User: The target is a bacterial acylphosphatase.

Target sequence: MKEYEIKVCGRVQGVWFRKFTKEKAKETGIKGWVKNLPDGNVLVIAQAEKTDLDTFIDYLKVGPPMARVDKIFTSENNVLSDFDNFSIKY

Starting binder sequence: MSERLRELIARAAYKVREYRKLQREVVERFKRGEPSEKLWRRLRRLRNLIRYIFQRIIAEAAREAQ

A model of the two together, with the target as the first chain:
């Protein structure tokens, strides 16, 4: 069980990215949340087993149809938060 | 061919190779009498990811043909 902080950079706001992220989190068993950042990027906190996190990140790299993902930055958090679902933060 | 379409094709090819490797491991476990529900779940999820990438390839190729 690991927790990742993921910053997704590119044309990722206004393109249904957060909805896509929530859908794929449910499909891959990810807990955490996603939100838009003021700088135009998207931030994801994702908690799962490493192999599920890797699959989830591959979905993010592809993105929904209208998005263009230029870069993804991933760092592992040292402390596991207590999540029971995956939510969109506004 | 656009860079986005080239990237999607490369990503699909890489994931198909990962799928084949995992599929062999699942089969070998069955042969040893040591099946793993966790590995079957990983295989199914990897198949779903590959399907999504192919859907994106088809859509992007169709858009570029217009």
């Amino acid at each position: 069980m690991k927790e990742y902080e993921i910053k997704v950079c590119g044309r990722v706001q206004g393109v249904w990215f957060r909805k896509f992220t929530k859908e794929k989190a449910k499909e891959t068993g990810i807990k955490g949340w996603v939100k838009n950042l003021p700088d135009g990027n998207v931030l994801v906190i994702a908690q799962a087993e490493k192999t599920d996190l890797d699959t989830f990140i591959d979905y993010l790299k592809v993105g929904p149809p209208m998005a263009r993902v230029d870069k993804i930055f991933t760092s592992e958090n040292n402390v596991l938060s207590d999540f029971d679902n995956f939510s969109i933060k506004y | 061919m656009s860079e986005r379409l080239r990237e999607l094709i490369a990503r699909a090819a890489y994931k198909v190779r990962e799928y084949r490797k995992l599929q062999r491991e699942v089969v070998e476990r069955f042969k040893r009498g040591e099946p793993s529900e966790k590995l079957w779940r990983r295989l199914r999820r990897l198949r779903n990811l590959i399907r999504y990438i192919f859907q994106r390839i088809i859509a992007e190729a169709a858009r570029e043909a217009q």

Advisor: All structures and effects on binding here are computed from a model of the interface, not measured.

User: After Tyr52Asn/Arg56Phe, does the binder hold the target more or less avidly?

Advisor: Far less avidly, the prediction suggests. In the starting design, Tyr52 and Arg56 on the binder's second helix cover the target's Phe20, Tyr59, Val62 and Pro65 and hydrogen-bond to its backbone. The variant cannot be placed reliably, so its contacts are unknown. Small, polar asparagine probably fills that hydrophobic patch poorly, though either replacement could be responsible.

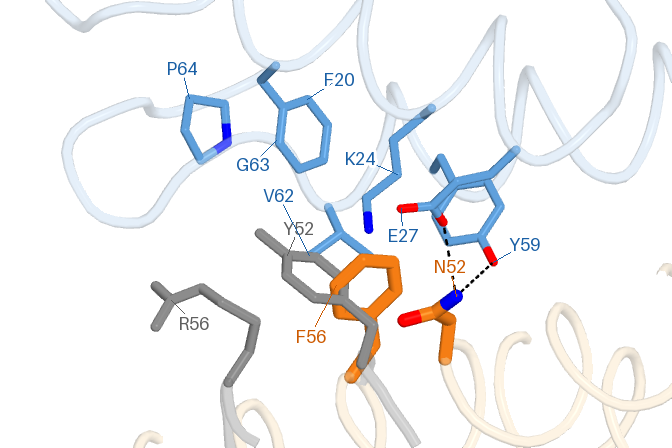
Tyr52Asn/Arg56Phe near the target's Phe20, Tyr59 and Val62, with old side chains gray, new ones orange and target residues blue. Here and below, any dashes link polar atoms that lie close in one sampled model; the description keeps to bonds found in a majority of the models.

User: Determine whether binding rises after Arg11Phe/Ile50Val.

Advisor: Yes, it is predicted to rise. Arg11, on the binder's first helix, sits against the target's like-charged Lys61, whereas phenylalanine rests on the target's Asp58 and Val62. Trading repulsion for nonpolar contact is the likely gain, since binder position 50 makes no lasting contact either way, though the two are not tested apart. Both carry forward in the best design so far.

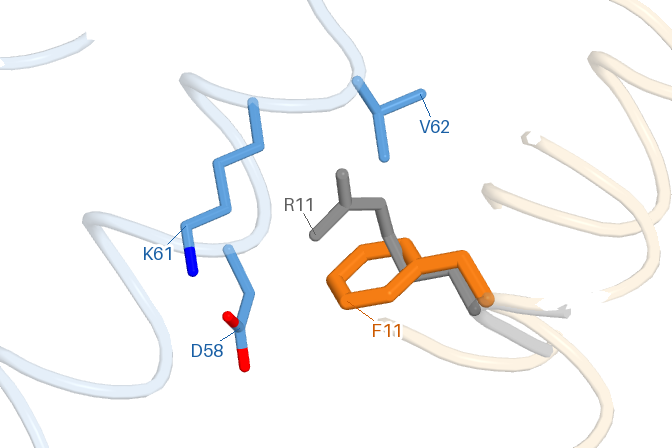
Arg11Phe beside the target's Asp58, Lys61 and Val62.

User: How would you characterise the impact of Leu8Met/Arg63Ser on the bound state?

Advisor: The modelled bound state is essentially unaltered. The binder's Leu8 and Arg63 only graze the target's Val62 and Pro65, respectively, and losing those touches appears to cost little. Neither replacement is kept.

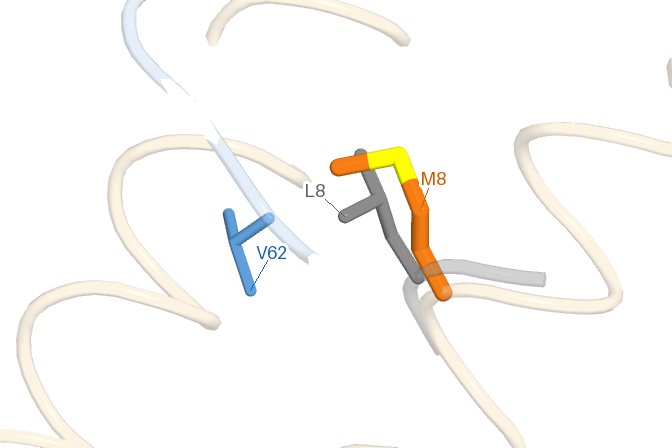
Leu8Met near the target's Val62.

User: Would Phe11His/Arg56Gly be considered an affinity-maturing change?

Advisor: No, predicted affinity erodes sharply. His11 hydrogen-bonds to the target's Asp58 but leaves Val62. The binder's Arg56 covers the target's Val62 and Pro65 and bonds to the backbone from Val62 to Pro64, while glycine hardly reaches Val62. Both replacements thus uncover the same valine, and glycine may also weaken the helix.

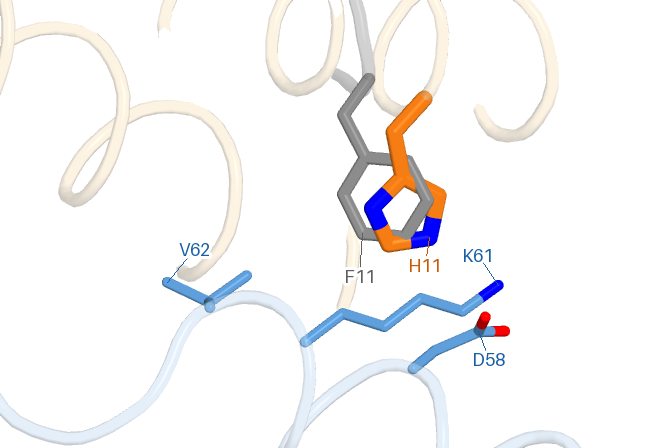
Phe11His beside the target's Asp58, Lys61 and Val62.

User: Is the target bound more or less avidly with Arg45Glu/Arg56Tyr?

Advisor: Less avidly, by the prediction. The binder's Arg45 forms a salt bridge with the target's Asp52 and hydrogen-bonds to the backbone of Glu27 and Thr28. Glutamate loses all this and puts a negative charge near Asp52. Tyr56 still covers the target's Val62 and Pro65 and finds the backbone of Ala67, so the charge reversal is the likelier cause.

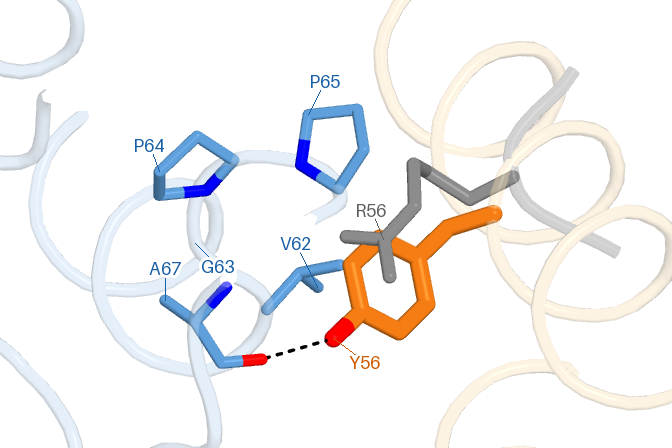
Arg56Tyr beside the target's Val62, Pro64, Pro65 and Ala67.

User: Does binding rise after Lys38Pro/Arg56Ile?

Advisor: No, it is predicted to stay flat, and the variant is set aside. Binder position 38 is off the interface. Ile56 gives up arginine's backbone hydrogen bonds but stays against the target's Val62 and Pro65, suggesting that nonpolar cover can suffice there. A new salt bridge from the binder's Arg41 to the target's Asp52 may also compensate.

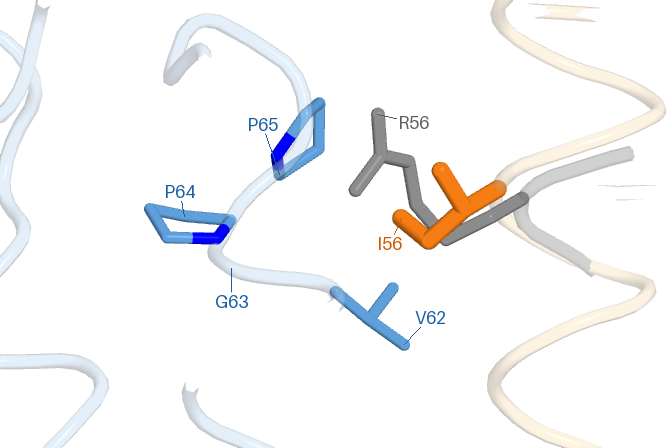
Arg56Ile beside the target's Val62 and Pro65.

User: What does Arg45Ser/Leu49Phe do to the bound state?

Advisor: It destabilises it in the model. Ser45 only brushes the target's Thr55, losing arginine's salt bridge and backbone bonds. The binder's Leu49 nestles among the target's Thr55, Asp58 and Tyr59, and the larger phenylalanine trades Thr55 for Val62. Both the lost polar anchor and the altered fit could contribute.

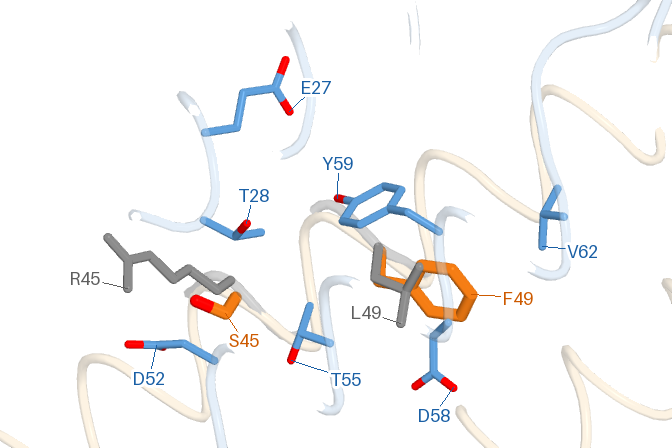
Arg45Ser/Leu49Phe with the target's Thr28, Asp52, Thr55, Asp58, Tyr59 and Val62.

User: Would Tyr52Trp/Arg56Asp mature affinity?

Advisor: No, computed affinity drops steeply. Trp52 retains tyrosine's contacts and adds the target's Lys24. Asp56, however, touches only the target's Val62, losing Pro65 and the backbone bonds. A short acid seems ill suited to nonpolar side chains and backbone carbonyls, though tryptophan's bulk cannot be ruled out as a cause.

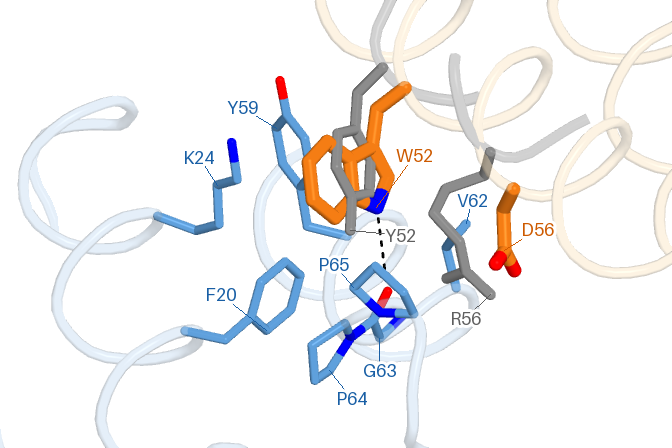
Tyr52Trp/Arg56Asp with the target's Phe20, Lys24, Tyr59, Val62 and Pro65.

User: After Phe11Asn/Ile53Trp, is binding more or less avid?

Advisor: Much less avid, the model indicates. Asn11 loses phenylalanine's hold on the target's Asp58 and Val62. Trp53 touches both, where isoleucine meets only Val62, yet this does not make up the loss. The binder's Arg45 also loses its bond to the target's Thr28, perhaps because the large ring shifts the helix.

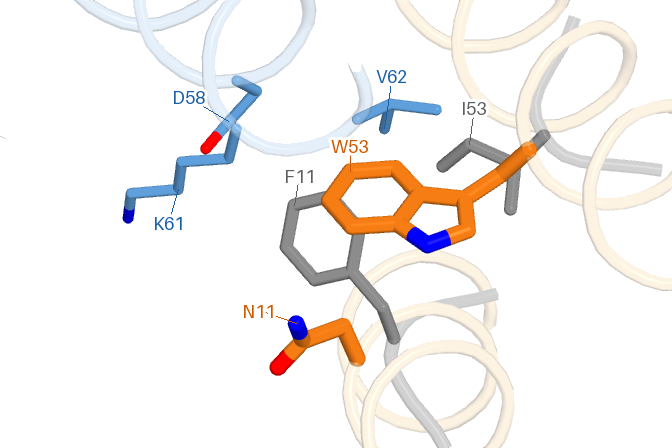
Phe11Asn/Ile53Trp near the target's Asp58, Lys61 and Val62.

User: Determine whether Arg4Glu/Ile53Trp raises binding.

Advisor: No, predicted binding falls heavily, and no dependable arrangement of the complex emerges. Beforehand, the binder's Arg4 only skims the target's Val62 and Arg68, while Ile53 lies against Val62. Tryptophan at 53 now features in two large losses, which suggests crowding, although it is never tried alone.

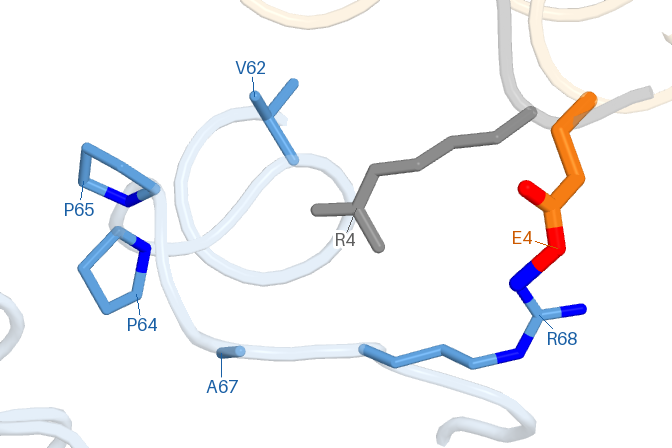
Arg4Glu near the target's Val62, Pro65 and Arg68.

User: How is the bound state affected by Leu8Met/Leu49Ile?

Advisor: It is strongly destabilised in the prediction. Met8 makes no lasting contact and was tolerated earlier, which points to binder position 49. Isoleucine keeps the target's Asp58 and Tyr59 but loses Thr55 and the backbone hydrogen bond to Tyr59. It branches closer to the backbone than leucine, so shape seems to matter beyond hydrophobicity.

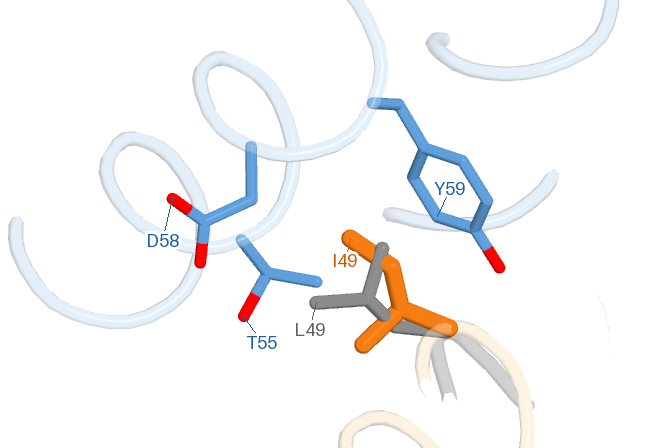
Leu49Ile beside the target's Thr55, Asp58 and Tyr59.

User: Does Phe11Tyr/Arg56Lys count as affinity-maturing?

Advisor: No, it greatly erodes predicted affinity. Tyr11 keeps the target's Val62 and hydrogen-bonds to Asp58 instead of resting on it. Lys56 preserves arginine's contacts and adds the backbone of the target's Ala67. These contacts do not explain so large a loss.

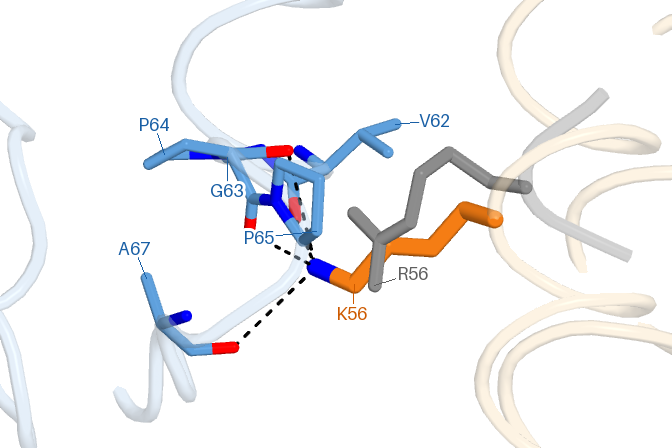
Arg56Lys beside the target's Val62, Gly63, Pro64, Pro65 and Ala67.

User: With Arg45Glu/Arg56His, does the binder hold on more or less avidly?

Advisor: Far less avidly, as modelled. Glu45 again replaces a salt bridge with repulsion at the target's Asp52. His56 touches the target's Val62, Pro64 and Pro65 and bonds to the Gly63 backbone. The loss exceeds that of Arg45Glu/Arg56Tyr, so the smaller, more polar ring apparently serves less well than tyrosine.

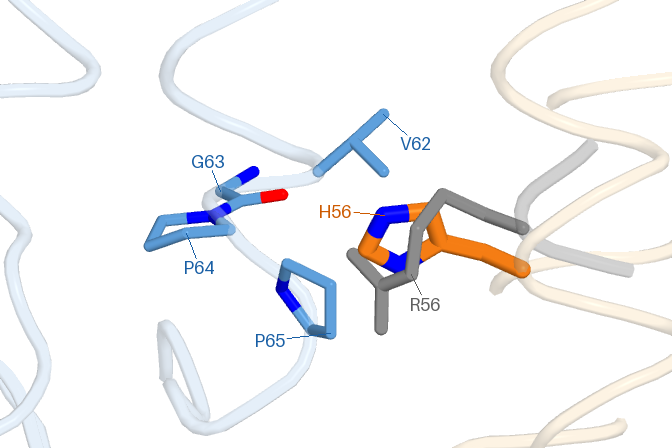
Arg56His beside the target's Val62, Gly63, Pro64 and Pro65.

User: Determine whether binding goes up after Arg42His/Arg56Met.

Advisor: Yes, predicted binding goes up. His42 only grazes the target's Thr51, which arginine lies against, and Thr55. Met56 forgoes the backbone bonds but covers the target's Val62 and Pro65 with a flexible, nonpolar chain that plausibly suits them. The binder's Glu60 also gains a salt bridge to the target's Arg68, although the binder's Arg63 comes near that same positive charge. Neither replacement can be credited alone, and both join the best design so far.

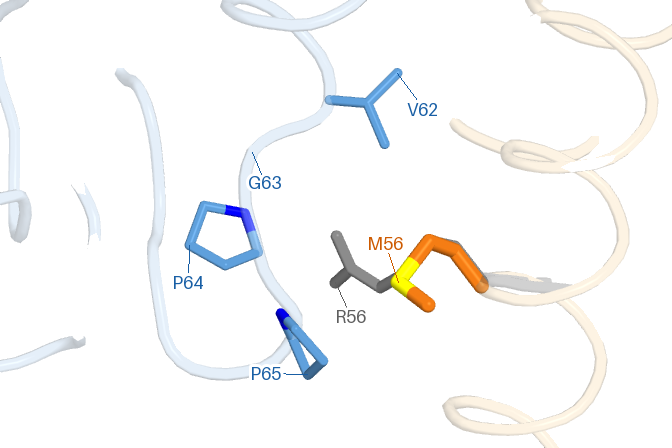
Arg56Met beside the target's Val62 and Pro65.

User: How would you characterise the bound state after Arg47Lys/Ala59Trp?

Advisor: About the same in the model. Neither binder position holds a contact with the target before or after, so even a large tryptophan adds nothing evident. The variant is not kept.

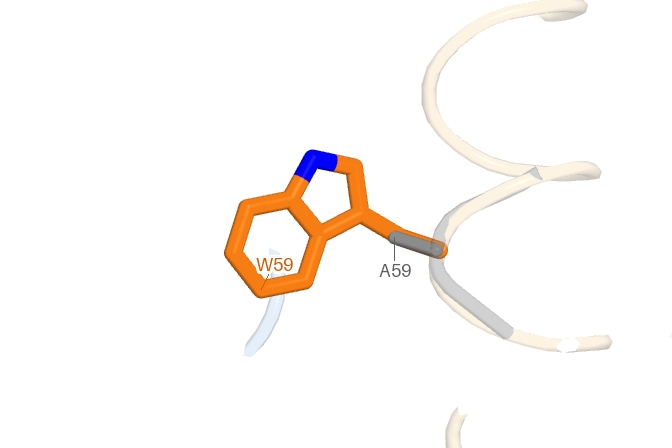
Ala59Trp, with no target residue close enough to be drawn.

User: Would Leu46Arg/Glu60Gln be an affinity-maturing change?

Advisor: No, predicted affinity stays flat. Arg46 reaches the target's Thr55 with a hydrogen bond, where leucine makes no lasting contact, while Gln60 gives up the salt bridge to the target's Arg68. The effects may cancel, or both may be small. The best design so far stands.

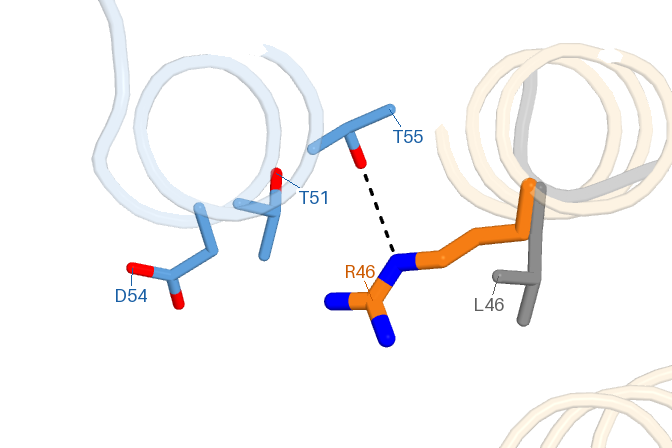
Leu46Arg near the target's Thr51, Asp54 and Thr55.

User: After Leu46Arg/Ala59Trp, is the target held more or less avidly?

Advisor: Apparently neither; computed binding looks unchanged, and the variant is left behind. Arg46 now bonds to the target's Thr55 and forms a salt bridge with Asp58, and Trp59 reaches the target's Pro65. These added contacts may be too exposed to help, and the binder's Glu18 also comes near the like-charged Asp58.

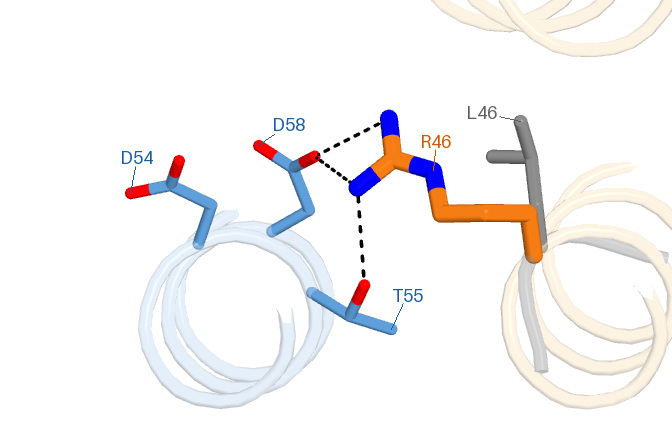
Leu46Arg near the target's Asp54, Thr55 and Asp58.

User: Does Lys15Tyr/Leu49Phe make binding rise?

Advisor: No, it is predicted to fall sharply. Tyr15 turns lysine's salt bridge with the target's Asp58 into a neutral hydrogen bond. Phe49 again swaps the target's Thr55 for Val62, and this time loses the backbone bond to Tyr59. The binder's Phe11 and Arg45 each lose a contact too, suggesting a disturbed fit across both helices.

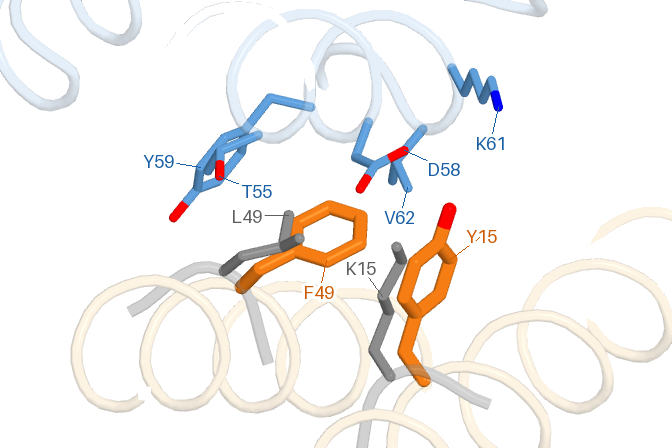
Lys15Tyr/Leu49Phe with the target's Thr55, Asp58, Tyr59 and Val62.

User: What is the impact of Lys15Ile/Arg41Asp on the bound state?

Advisor: It is predicted to be severely destabilised, and the binder can no longer be placed with confidence. In the best design so far, Lys15 pairs with the target's Asp58 and Arg41 with the target's Glu49. Removing one positive charge and reversing the other presumably spoils the match to this acidic surface.

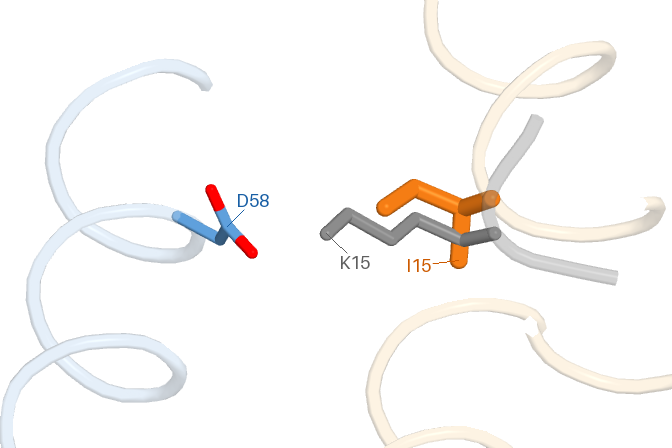
Lys15Ile near the target's Asp58.

User: Which design is best overall, and what does this target want from a binder?

Advisor: The best carries Arg11Phe/Arg42His/Ile50Val/Arg56Met and is predicted to bind far better than the start, with a confidently modelled interface.

Final sequence: MSERLRELIAFAAYKVREYRKLQREVVERFKRGEPSEKLWRHLRRLRNLVRYIFQMIIAEAAREAQ

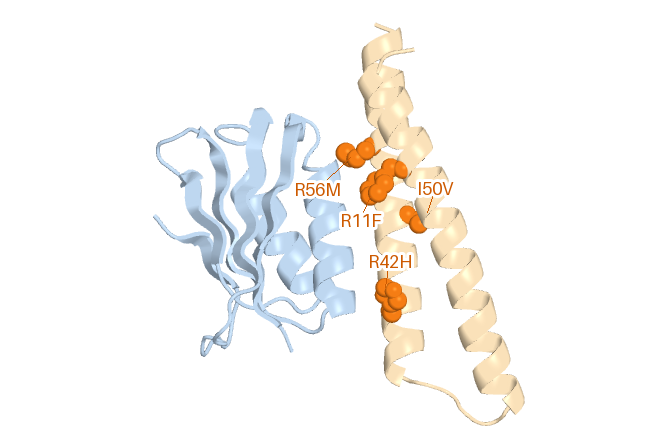
The whole final complex, with the target pale blue, the binder pale orange and side chains that differ from the start as orange spheres.

The predictions favor nonpolar cover around the target's Val62: phenylalanine at binder position 11, isoleucine at 53, and methionine at 56, where isoleucine is also tolerated. They favor Tyr52 over the target's Phe20 and Tyr59, and Leu49 among the target's Thr55, Asp58 and Tyr59. Beside this core they favor positive charges, with the binder's Lys15, Arg41 and Arg45 facing the target's Asp58, Glu49 and Asp52, respectively.

Since replacements come in pairs, what to avoid is partly inferred. On the binder, the predictions disfavor losing those positive charges, polar groups at 11, isoleucine or phenylalanine at 49, asparagine at 52, tryptophan at 53, and glycine, aspartate or histidine at 56. Extra contacts from binder positions 46 and 59 bring no predicted gain.